Side-chain swaps in a minibinder against a Nostoc DUF4158 protein

The target was a DUF4158 domain-containing protein from Nostoc.

Target sequence: MKRHWEVDELIEYWTLLPDEETLLGNKTGANRLGFAILLKFFQLEVKFPQHIRDIPKPVVVHLSKQVSVPSEEYHAYDWQGRSIKYHRAEIRSFLGFRKATVSDAQEMANWLLEQVLGHEQDVEHLEAVVIQRFRSQRIEPPTNLRINRLIRSALRTYEKNFFLF

Starting binder: QDAADKEAVMEILRLLYPIAQALFKRLQARLNANGDANDDDDDDDDDDDDEDFKLYNALFDFLDAIYEMYKRVKEELEEEERRQ

Computed backbone of the complex, before any changes:
Amino acid sequence: MKRHWEVDELIEYWTLLPDEETLLGNKTGANRLGFAILLKFFQLEVKFPQHIRDIPKPVVVHLSKQVSVPSEEYHAYDWQGRSIKYHRAEIRSFLGFRKATVSDAQEMANWLLEQVLGHEQDVEHLEAVVIQRFRSQRIEPPTNLRINRLIRSALRTYEKNFFLF
Amino acid sequence: QDAADKEAVMEILRLLYPIAQALFKRLQARLNANGDANDDDDDDDDDDDDEDFKLYNALFDFLDAIYEMYKRVKEELEEEERRQ
Repeated sequence: MKRHWEVDELIEYWTLLPDEETLLGNKTGANRLGFAILLKFFQLEVKFPQHIRDIPKPVVVHLSKQVSVPSEEYHAYDWQGRSIKYHRAEIRSFLGFRKATVSDAQEMANWLLEQVLGHEQDVEHLEAVVIQRFRSQRIEPPTNLRINRLIRSALRTYEKNFFLF
Repeated sequence: QDAADKEAVMEILRLLYPIAQALFKRLQARLNANGDANDDDDDDDDDDDDEDFKLYNALFDFLDAIYEMYKRVKEELEEEERRQ
């Protein structure tokens, strides 16, 4: 994620809309600020931040003013807790995203086999292609390990070393 | 004689792969039918804690290991033939 933000960029990308303010509900303190940060980060990156330091301080300060929570409360947000799991689920639902399933991974591997592997076999390029396709379908991309697994499955089938028994 | 052993390993791997694949496909179908393993206690960090997902990932890695071993033995056999 971009680390430097001009004032007009903070207003454009990190400002809560009225229905987003409603989504905050009755959350307070660290949970209110943490939720707002997760929401705007996901809208921008189409993934959730993993660590407190993934968010530049100017962004935290900008959002802290909008939600009327001191920016220092951000350090009290529990990145390992139960609340962040519910916050992620609420945000996915609000934005019309869902988590990838085993069926989604199977369909992606079949699509790679049929439409992509004939002209692109570099794993790093394939990872980017897969991530972009999941996002276009409003599916939160699975972990890099799971993406790597589905790509290797498709490559294995494409190579055909066993499959003509 | 090394070549004969490598050919025997390749044949064993060819026999194992479809068996492991059938088990994998049965598990995959069960996971799809039961909905996703990514339910209530499932978050972004904990997909691997579900027993069915652990087995799914293990079988996936096992299939991949069989395939990669076959490729490695085949390459070694072909290299030995080129050097002779």

All structures and binding effects described here were predicted by computation, and none was measured experimentally.

The first trial was Tyr67→Leu, in the binder's second helix. The tyrosine lay against the target's Arg156 and Glu159 and hydrogen-bonded to the glutamate. Against the starting baseline, the predicted outcome was a loss. The variant could not be placed reliably on the target, perhaps because leucine lacks both the ring's reach and its hydroxyl.

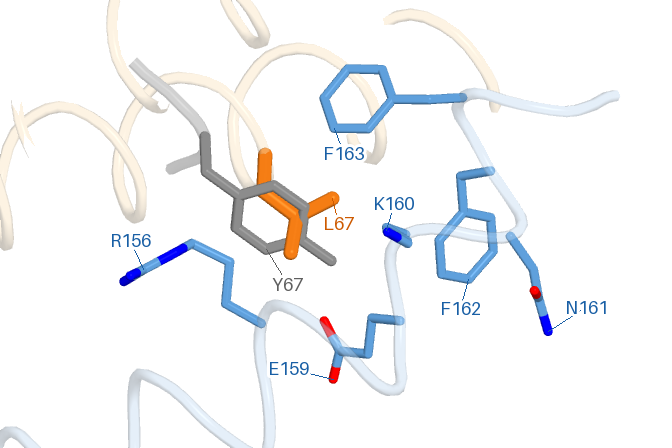
Tyr67→Leu near target residues Arg156, Glu159 and Lys160, with the old side chain gray, the new one orange and the target's residues blue. Each close-up shows one of several predicted models, with close polar atoms joined by dashes; the text goes by what most predictions agree on, which may be fewer bonds.

Asn38→Ala changed a loop residue that only grazed the target's Lys99. The binder was expected to bind about as tightly as before, and the baseline stood. Alanine made no consistent contact, and the asparagine had probably contributed little.

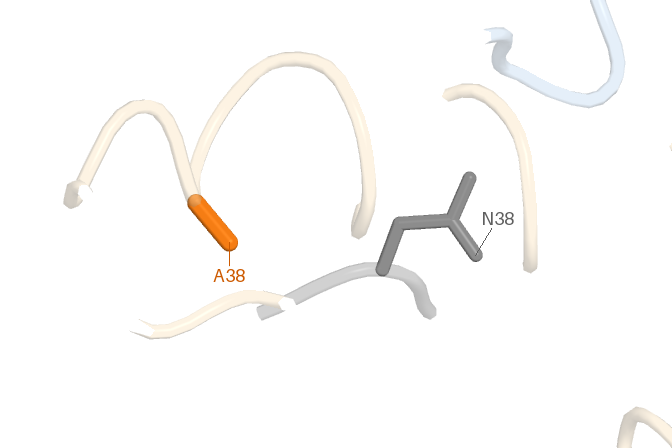
Asn38→Ala, with the old binder laid onto the new pose and no target residue close enough to draw.

Asn32→Ile, in the first helix, replaced a residue that touched the target's Ser103 and hydrogen-bonded to its backbone. The prediction pointed to a better binder, which became the baseline. Isoleucine rested against both Val102 and Ser103 of the target, and the added nonpolar contact apparently outweighed the lost hydrogen bond.

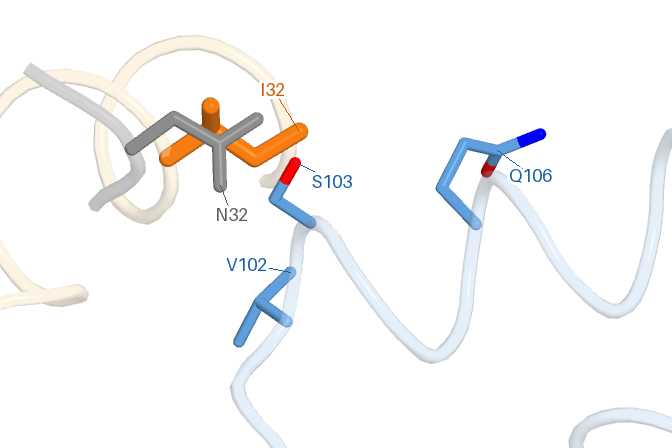
Asn32→Ile with the target's Val102, Ser103 and Gln106.

One helical turn away, Gln28→Leu altered a side chain that touched the target's Val102 and hydrogen-bonded to its Gln106. The swap hindered predicted binding and was dropped. No dependable pose emerged, but leucine cannot make that hydrogen bond, which may explain the cost.

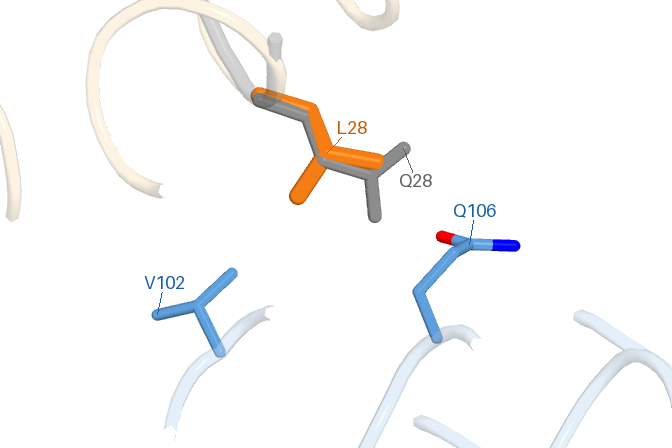
Gln28→Leu with the target's Val102 and Gln106.

Tyr17→Gln/Ile32→Leu/Phe60→Tyr spanned both helices. Tyr17 had hydrogen-bonded to the target's Arg156 and leaned on it and Lys160. Ile32 had covered the target's Val102 and Ser103, and Phe60 its Arg149, Ser153 and Arg156. Predicted affinity fell sharply, so none of these swaps was kept. The binder's placement became uncertain, and although losing the Tyr17 ring was a plausible cause, no single swap could be blamed.

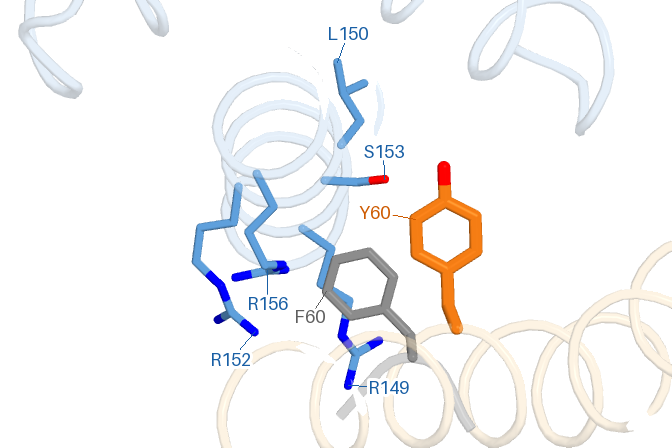
Phe60→Tyr with the target's Arg149, Arg152, Ser153 and Arg156.

The next trial was Asp43→Glu/Tyr56→Phe/Phe60→Asp. In the binder's acidic loop, Asp43 formed a salt bridge with the target's Arg82. Tyr56 brushed the target's Val102, and Phe60 lay across its Arg149, Ser153 and Arg156. The modelled interface was about as stable as before, leaving the baseline unchanged. Glu43 paired with the target's Arg88 and Arg92, and Asp60 with its Arg149 and Arg156. Phe56 found no lasting contact, and the binder's Tyr17 lost its hydrogen bond. The new charge pairs may simply have offset what was given up.

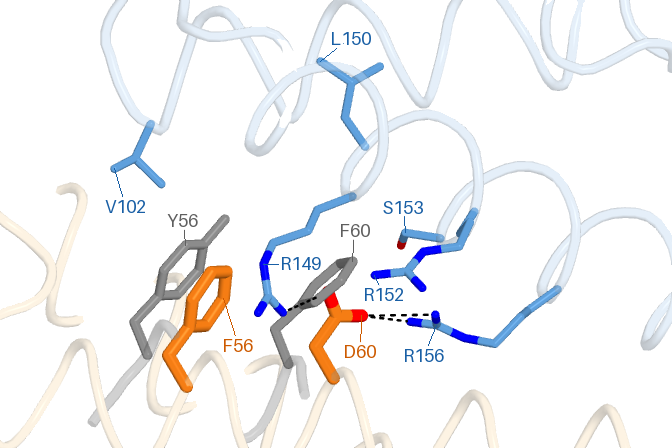
Phe60→Asp and Tyr56→Phe with the target's Val102, Arg149, Ser153 and Arg156.

Gln28→Asn/Phe53→Glu/Tyr70→Phe changed two residues touching the target's Val102, of which Gln28 also bonded to its Gln106. Tyr70 only skimmed the target's Phe165. The set was a predicted loss against the baseline and was discarded. Its pose was unresolved. A shorter amide at 28 or a charge beside the valine could each have hurt, but the effects were not separable.

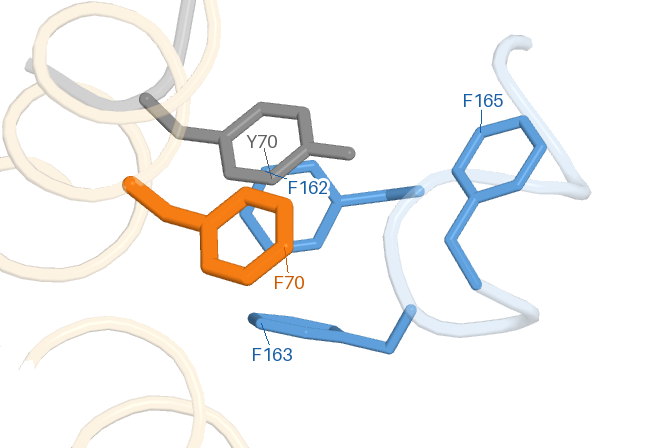
Tyr70→Phe with the target's Phe162, Phe163 and Phe165.

Asp64→Phe, in the second helix, replaced an acid that formed salt bridges with the target's Arg152 and Arg156. The variant was expected to bind much less tightly and was rejected. It had no trustworthy pose. The likely problem was that a bulky, neutral ring left both arginines without their counter-charge.

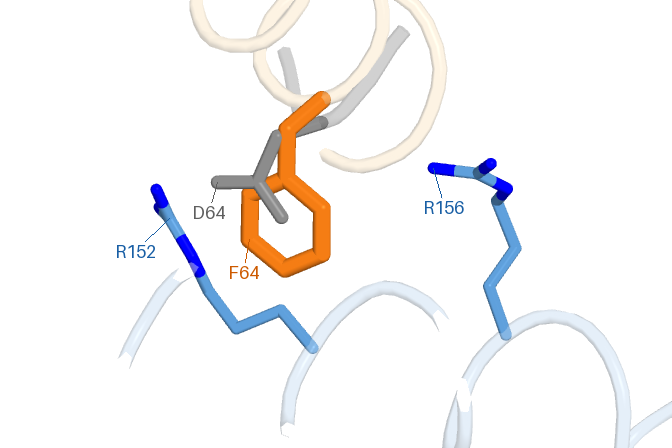
Asp64→Phe with the target's Arg152 and Arg156.

In Asp36→Ser/Asp61→Gln, the first aspartate had rested on the target's Thr101 and the second had formed a salt bridge with its Arg149. This was probably a worse binder, by prediction, and was set aside. Its position on the target was unclear. Removing acids opposite a basic surface offered a reasonable explanation, though neither swap was tested alone.

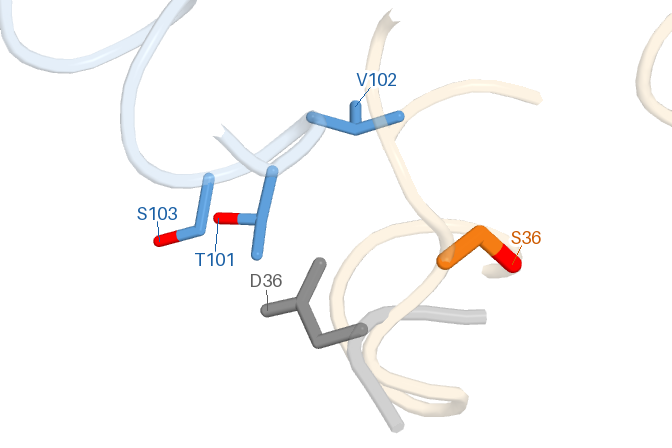
Asp36→Ser with the target's Thr101, Val102 and Ser103, the variant laid onto the earlier design's pose.

Asp44→Pro/Leu63→Ala/Asp64→Asn came next. Asp44 and Leu63 made only glancing contact with the target's Lys85 and Arg156, respectively, while Asp64 bridged its Arg152 and Arg156. The combination hindered computed binding and was not retained. No reliable complex was obtained. Asparagine keeps the size of Asp64 without its charge, so lost salt bridges were a candidate cause, alongside a stiffer loop and a smaller side chain at 63.

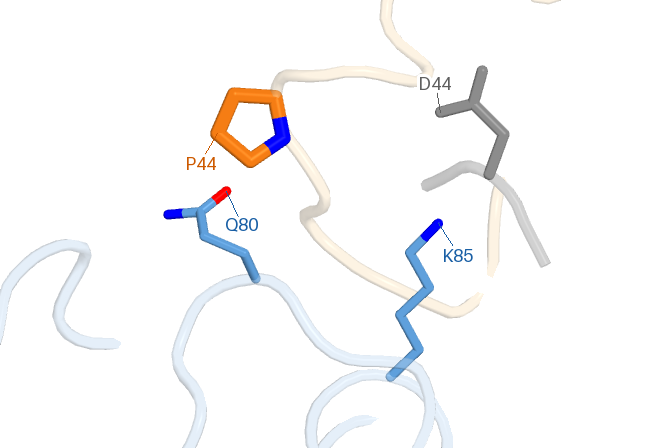
Asp44→Pro with the target's Gln80 and Lys85, the variant laid onto the earlier design's pose.

Asp64→Tyr returned to the acid paired with the target's Arg152 and Arg156. Predicted affinity dropped steeply, and the baseline stayed. The pose was again indeterminate. A hydroxyl on the ring seemed no substitute for a carboxylate, consistent with both earlier variants that neutralized this position.

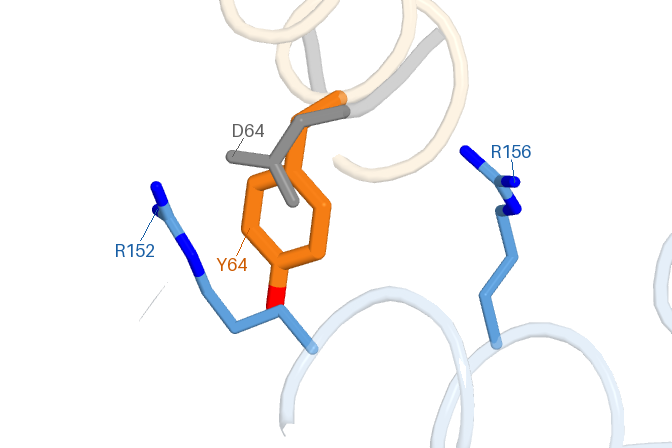
Asp64→Tyr with the target's Arg152 and Arg156.

Phe24→Tyr/Asn57→Tyr put a tyrosine in each helix. Phe24 had no regular contact with the target, whereas Asn57 touched and hydrogen-bonded to the target's Arg149. The modelled interface was plausibly more stable, and the pair entered the baseline. Tyr57 lay against the target's Arg146 and Arg149 and hydrogen-bonded to Arg146, while the binder's Asp61 gained a salt bridge to the target's Arg152. Tyr24 still made no regular contact. Aromatic rings sit well against arginine, making Tyr57 the likelier contributor, though it was not isolated.

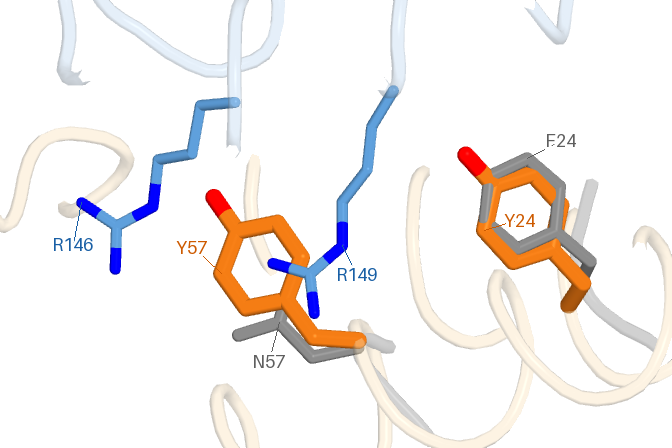
Asn57→Tyr and Phe24→Tyr with the target's Arg146 and Arg149.

Lys74→Tyr, late in the second helix, replaced a lysine that just reached the target's Asn161. The predicted outcome was a gain, and it was carried forward. The ring settled against the target's Phe163 and Leu164, and the pose shifted. The binder's Arg14 gained a hydrogen bond to the target's Leu164 backbone, Tyr17 met the target's Phe165, and Asp45 paired with the target's Arg88. An aromatic residue probably suited the target's hydrophobic C-terminal tail better than a charged one.

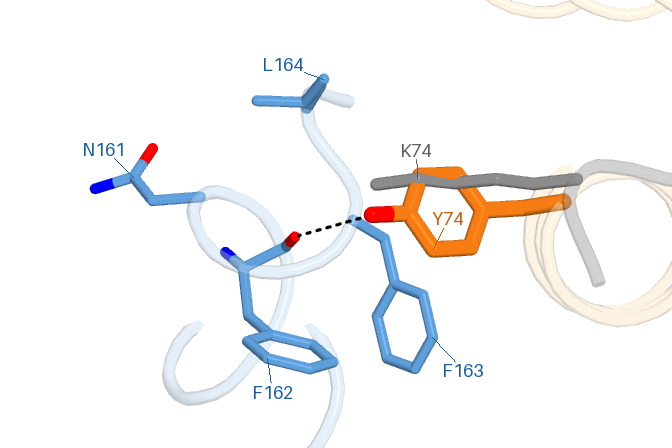
Lys74→Tyr with the target's Asn161, Phe162, Phe163 and Leu164.

Tyr67→Leu was then tried on this baseline, where the tyrosine contacted the target's Arg156, Glu159, Lys160 and Phe165 and still hydrogen-bonded to Glu159. The binder was expected to bind far less tightly, so tyrosine stayed. Of those partners, leucine kept only Arg156. The binder's Tyr70 also lost a hydrogen bond to the target's Leu164 backbone, and small gains elsewhere did not compensate. Tyr67 appeared to tie the target's helix and tail to the binder in a way leucine could not.

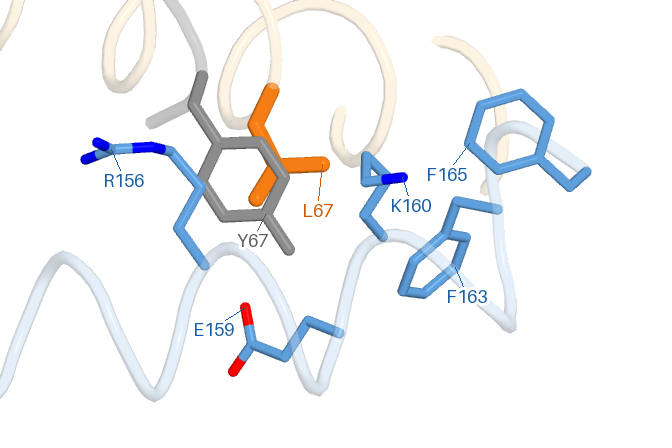
Tyr67→Leu with the target's Arg156, Glu159, Lys160, Phe163 and Phe165.

Gly35→Gln/Asp43→Glu/Tyr56→Phe followed. Gly35 had no persistent contact, Asp43 touched the target's Lys85 and Arg88 and paired with its Arg92, and Tyr56 rested on its Val102. The prediction indicated a better binder, and all three swaps joined the baseline. Gln35 lay on the target's Thr101 and hydrogen-bonded to its Val102 backbone, Glu43 moved against its Lys85 and Tyr86, and Phe56 stayed on the valine. The binder's Asp44 took over from Asp45 in pairing with the target's Arg88. Glutamine added contacts and favors a helix more than glycine does, but the credit could not be divided.

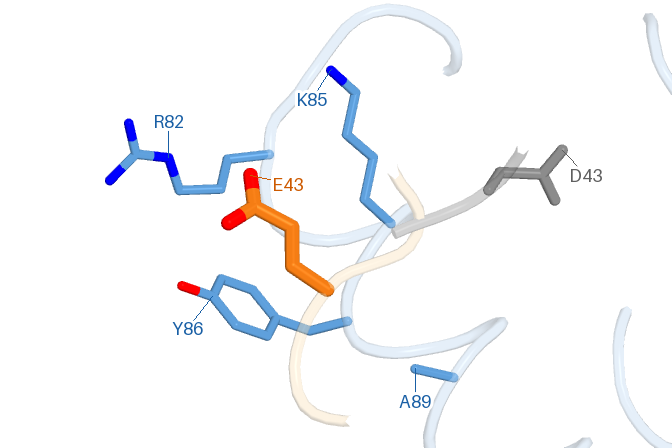
Asp43→Glu with the target's Arg82, Lys85, Tyr86 and Ala89, the old binder laid onto the new pose.

Phe53→Trp/Phe60→Asp changed two rings in the second helix, the first touching the target's Val102 and the second its Arg149 and Ser153. Together they severely hindered predicted binding and were not adopted. Trp53 still touched the valine, and Asp60 formed a salt bridge with the target's Arg156. However, the binder's Ile32, Glu43 and Asp45 lost contacts with the target's Ser103, Lys85 and Lys99, respectively, suggesting a disturbed fit at that end.

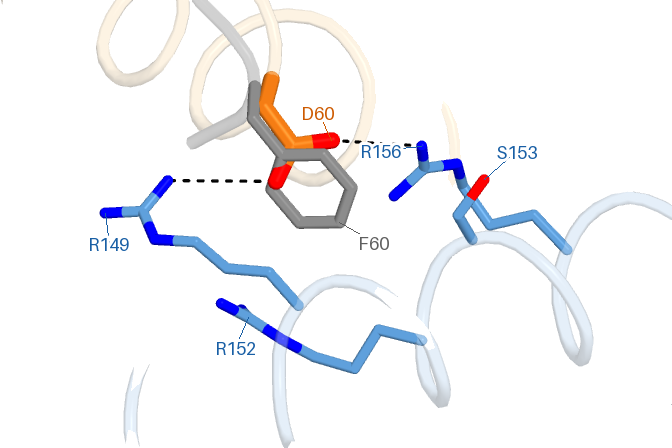
Phe60→Asp with the target's Arg149, Arg152, Ser153 and Arg156.

Phe60→Asp was also tried alone, replacing the ring that lay on the target's Arg149 and Ser153. Predicted affinity was essentially flat, and the baseline kept phenylalanine. The salt bridge to the target's Arg156 formed again, perhaps balancing the lost ring and some contacts lost by the binder's Tyr67 and Tyr74. This implicated Trp53 in the preceding loss, at least alongside Asp60, possibly because it was too bulky.

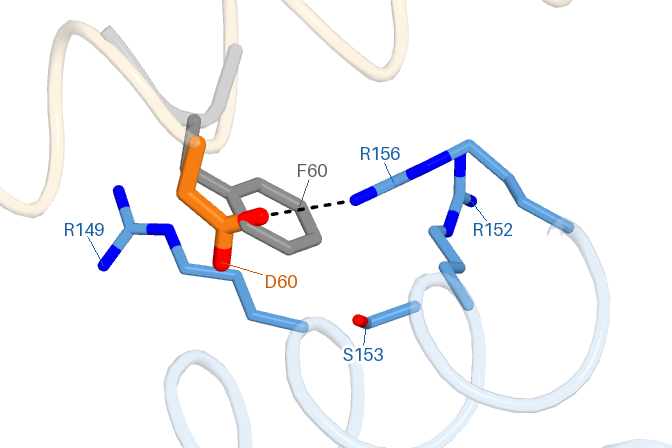
Phe60→Asp as a single swap, with the target's Arg149, Arg152, Ser153 and Arg156.

The best design overall carried Phe24→Tyr/Asn32→Ile/Gly35→Gln/Asp43→Glu/Tyr56→Phe/Asn57→Tyr/Lys74→Tyr. It was predicted to bind far better than the starting binder, and its interface was modelled with confidence.

Final binder: QDAADKEAVMEILRLLYPIAQALYKRLQARLIANQDANDDDDEDDDDDDDEDFKLFYALFDFLDAIYEMYKRVYEELEEEERRQ

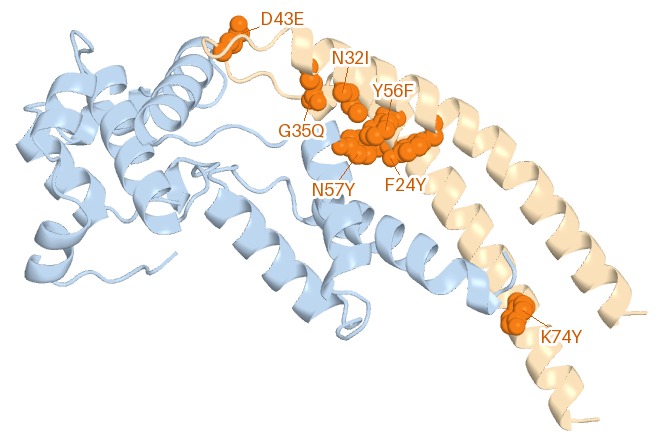
The whole final complex, with the target pale blue, the binder pale orange and side chains that differ from the start as orange spheres.

The predictions favored acids and aromatic rings along the target's arginine-rich helix. Binder position 64 preferred aspartate, with Asp61 and Tyr57 nearby engaging the target's Arg149 and Arg146, and Tyr17 holding its Arg156. Position 60 accepted phenylalanine or aspartate. The binder's acidic loop, particularly Asp44, complemented the target's Arg88, Arg92 and Lys99, although its contacts varied between designs.

Two more hydrophobic patches completed the interface. At the target's tail, the predictions favored tyrosine at binder positions 67 and 74, supported by Tyr70 and Arg14. Around the target's Val102, they favored nonpolar side chains from the binder's Leu31, Ile32, Phe53 and Phe56, edged by hydrogen bonds from Gln28 and Gln35. They argued against aromatic rings at 64 and leucine at 28 or 67 and, less directly, against tryptophan at 53 or removing acids that face the target's arginines.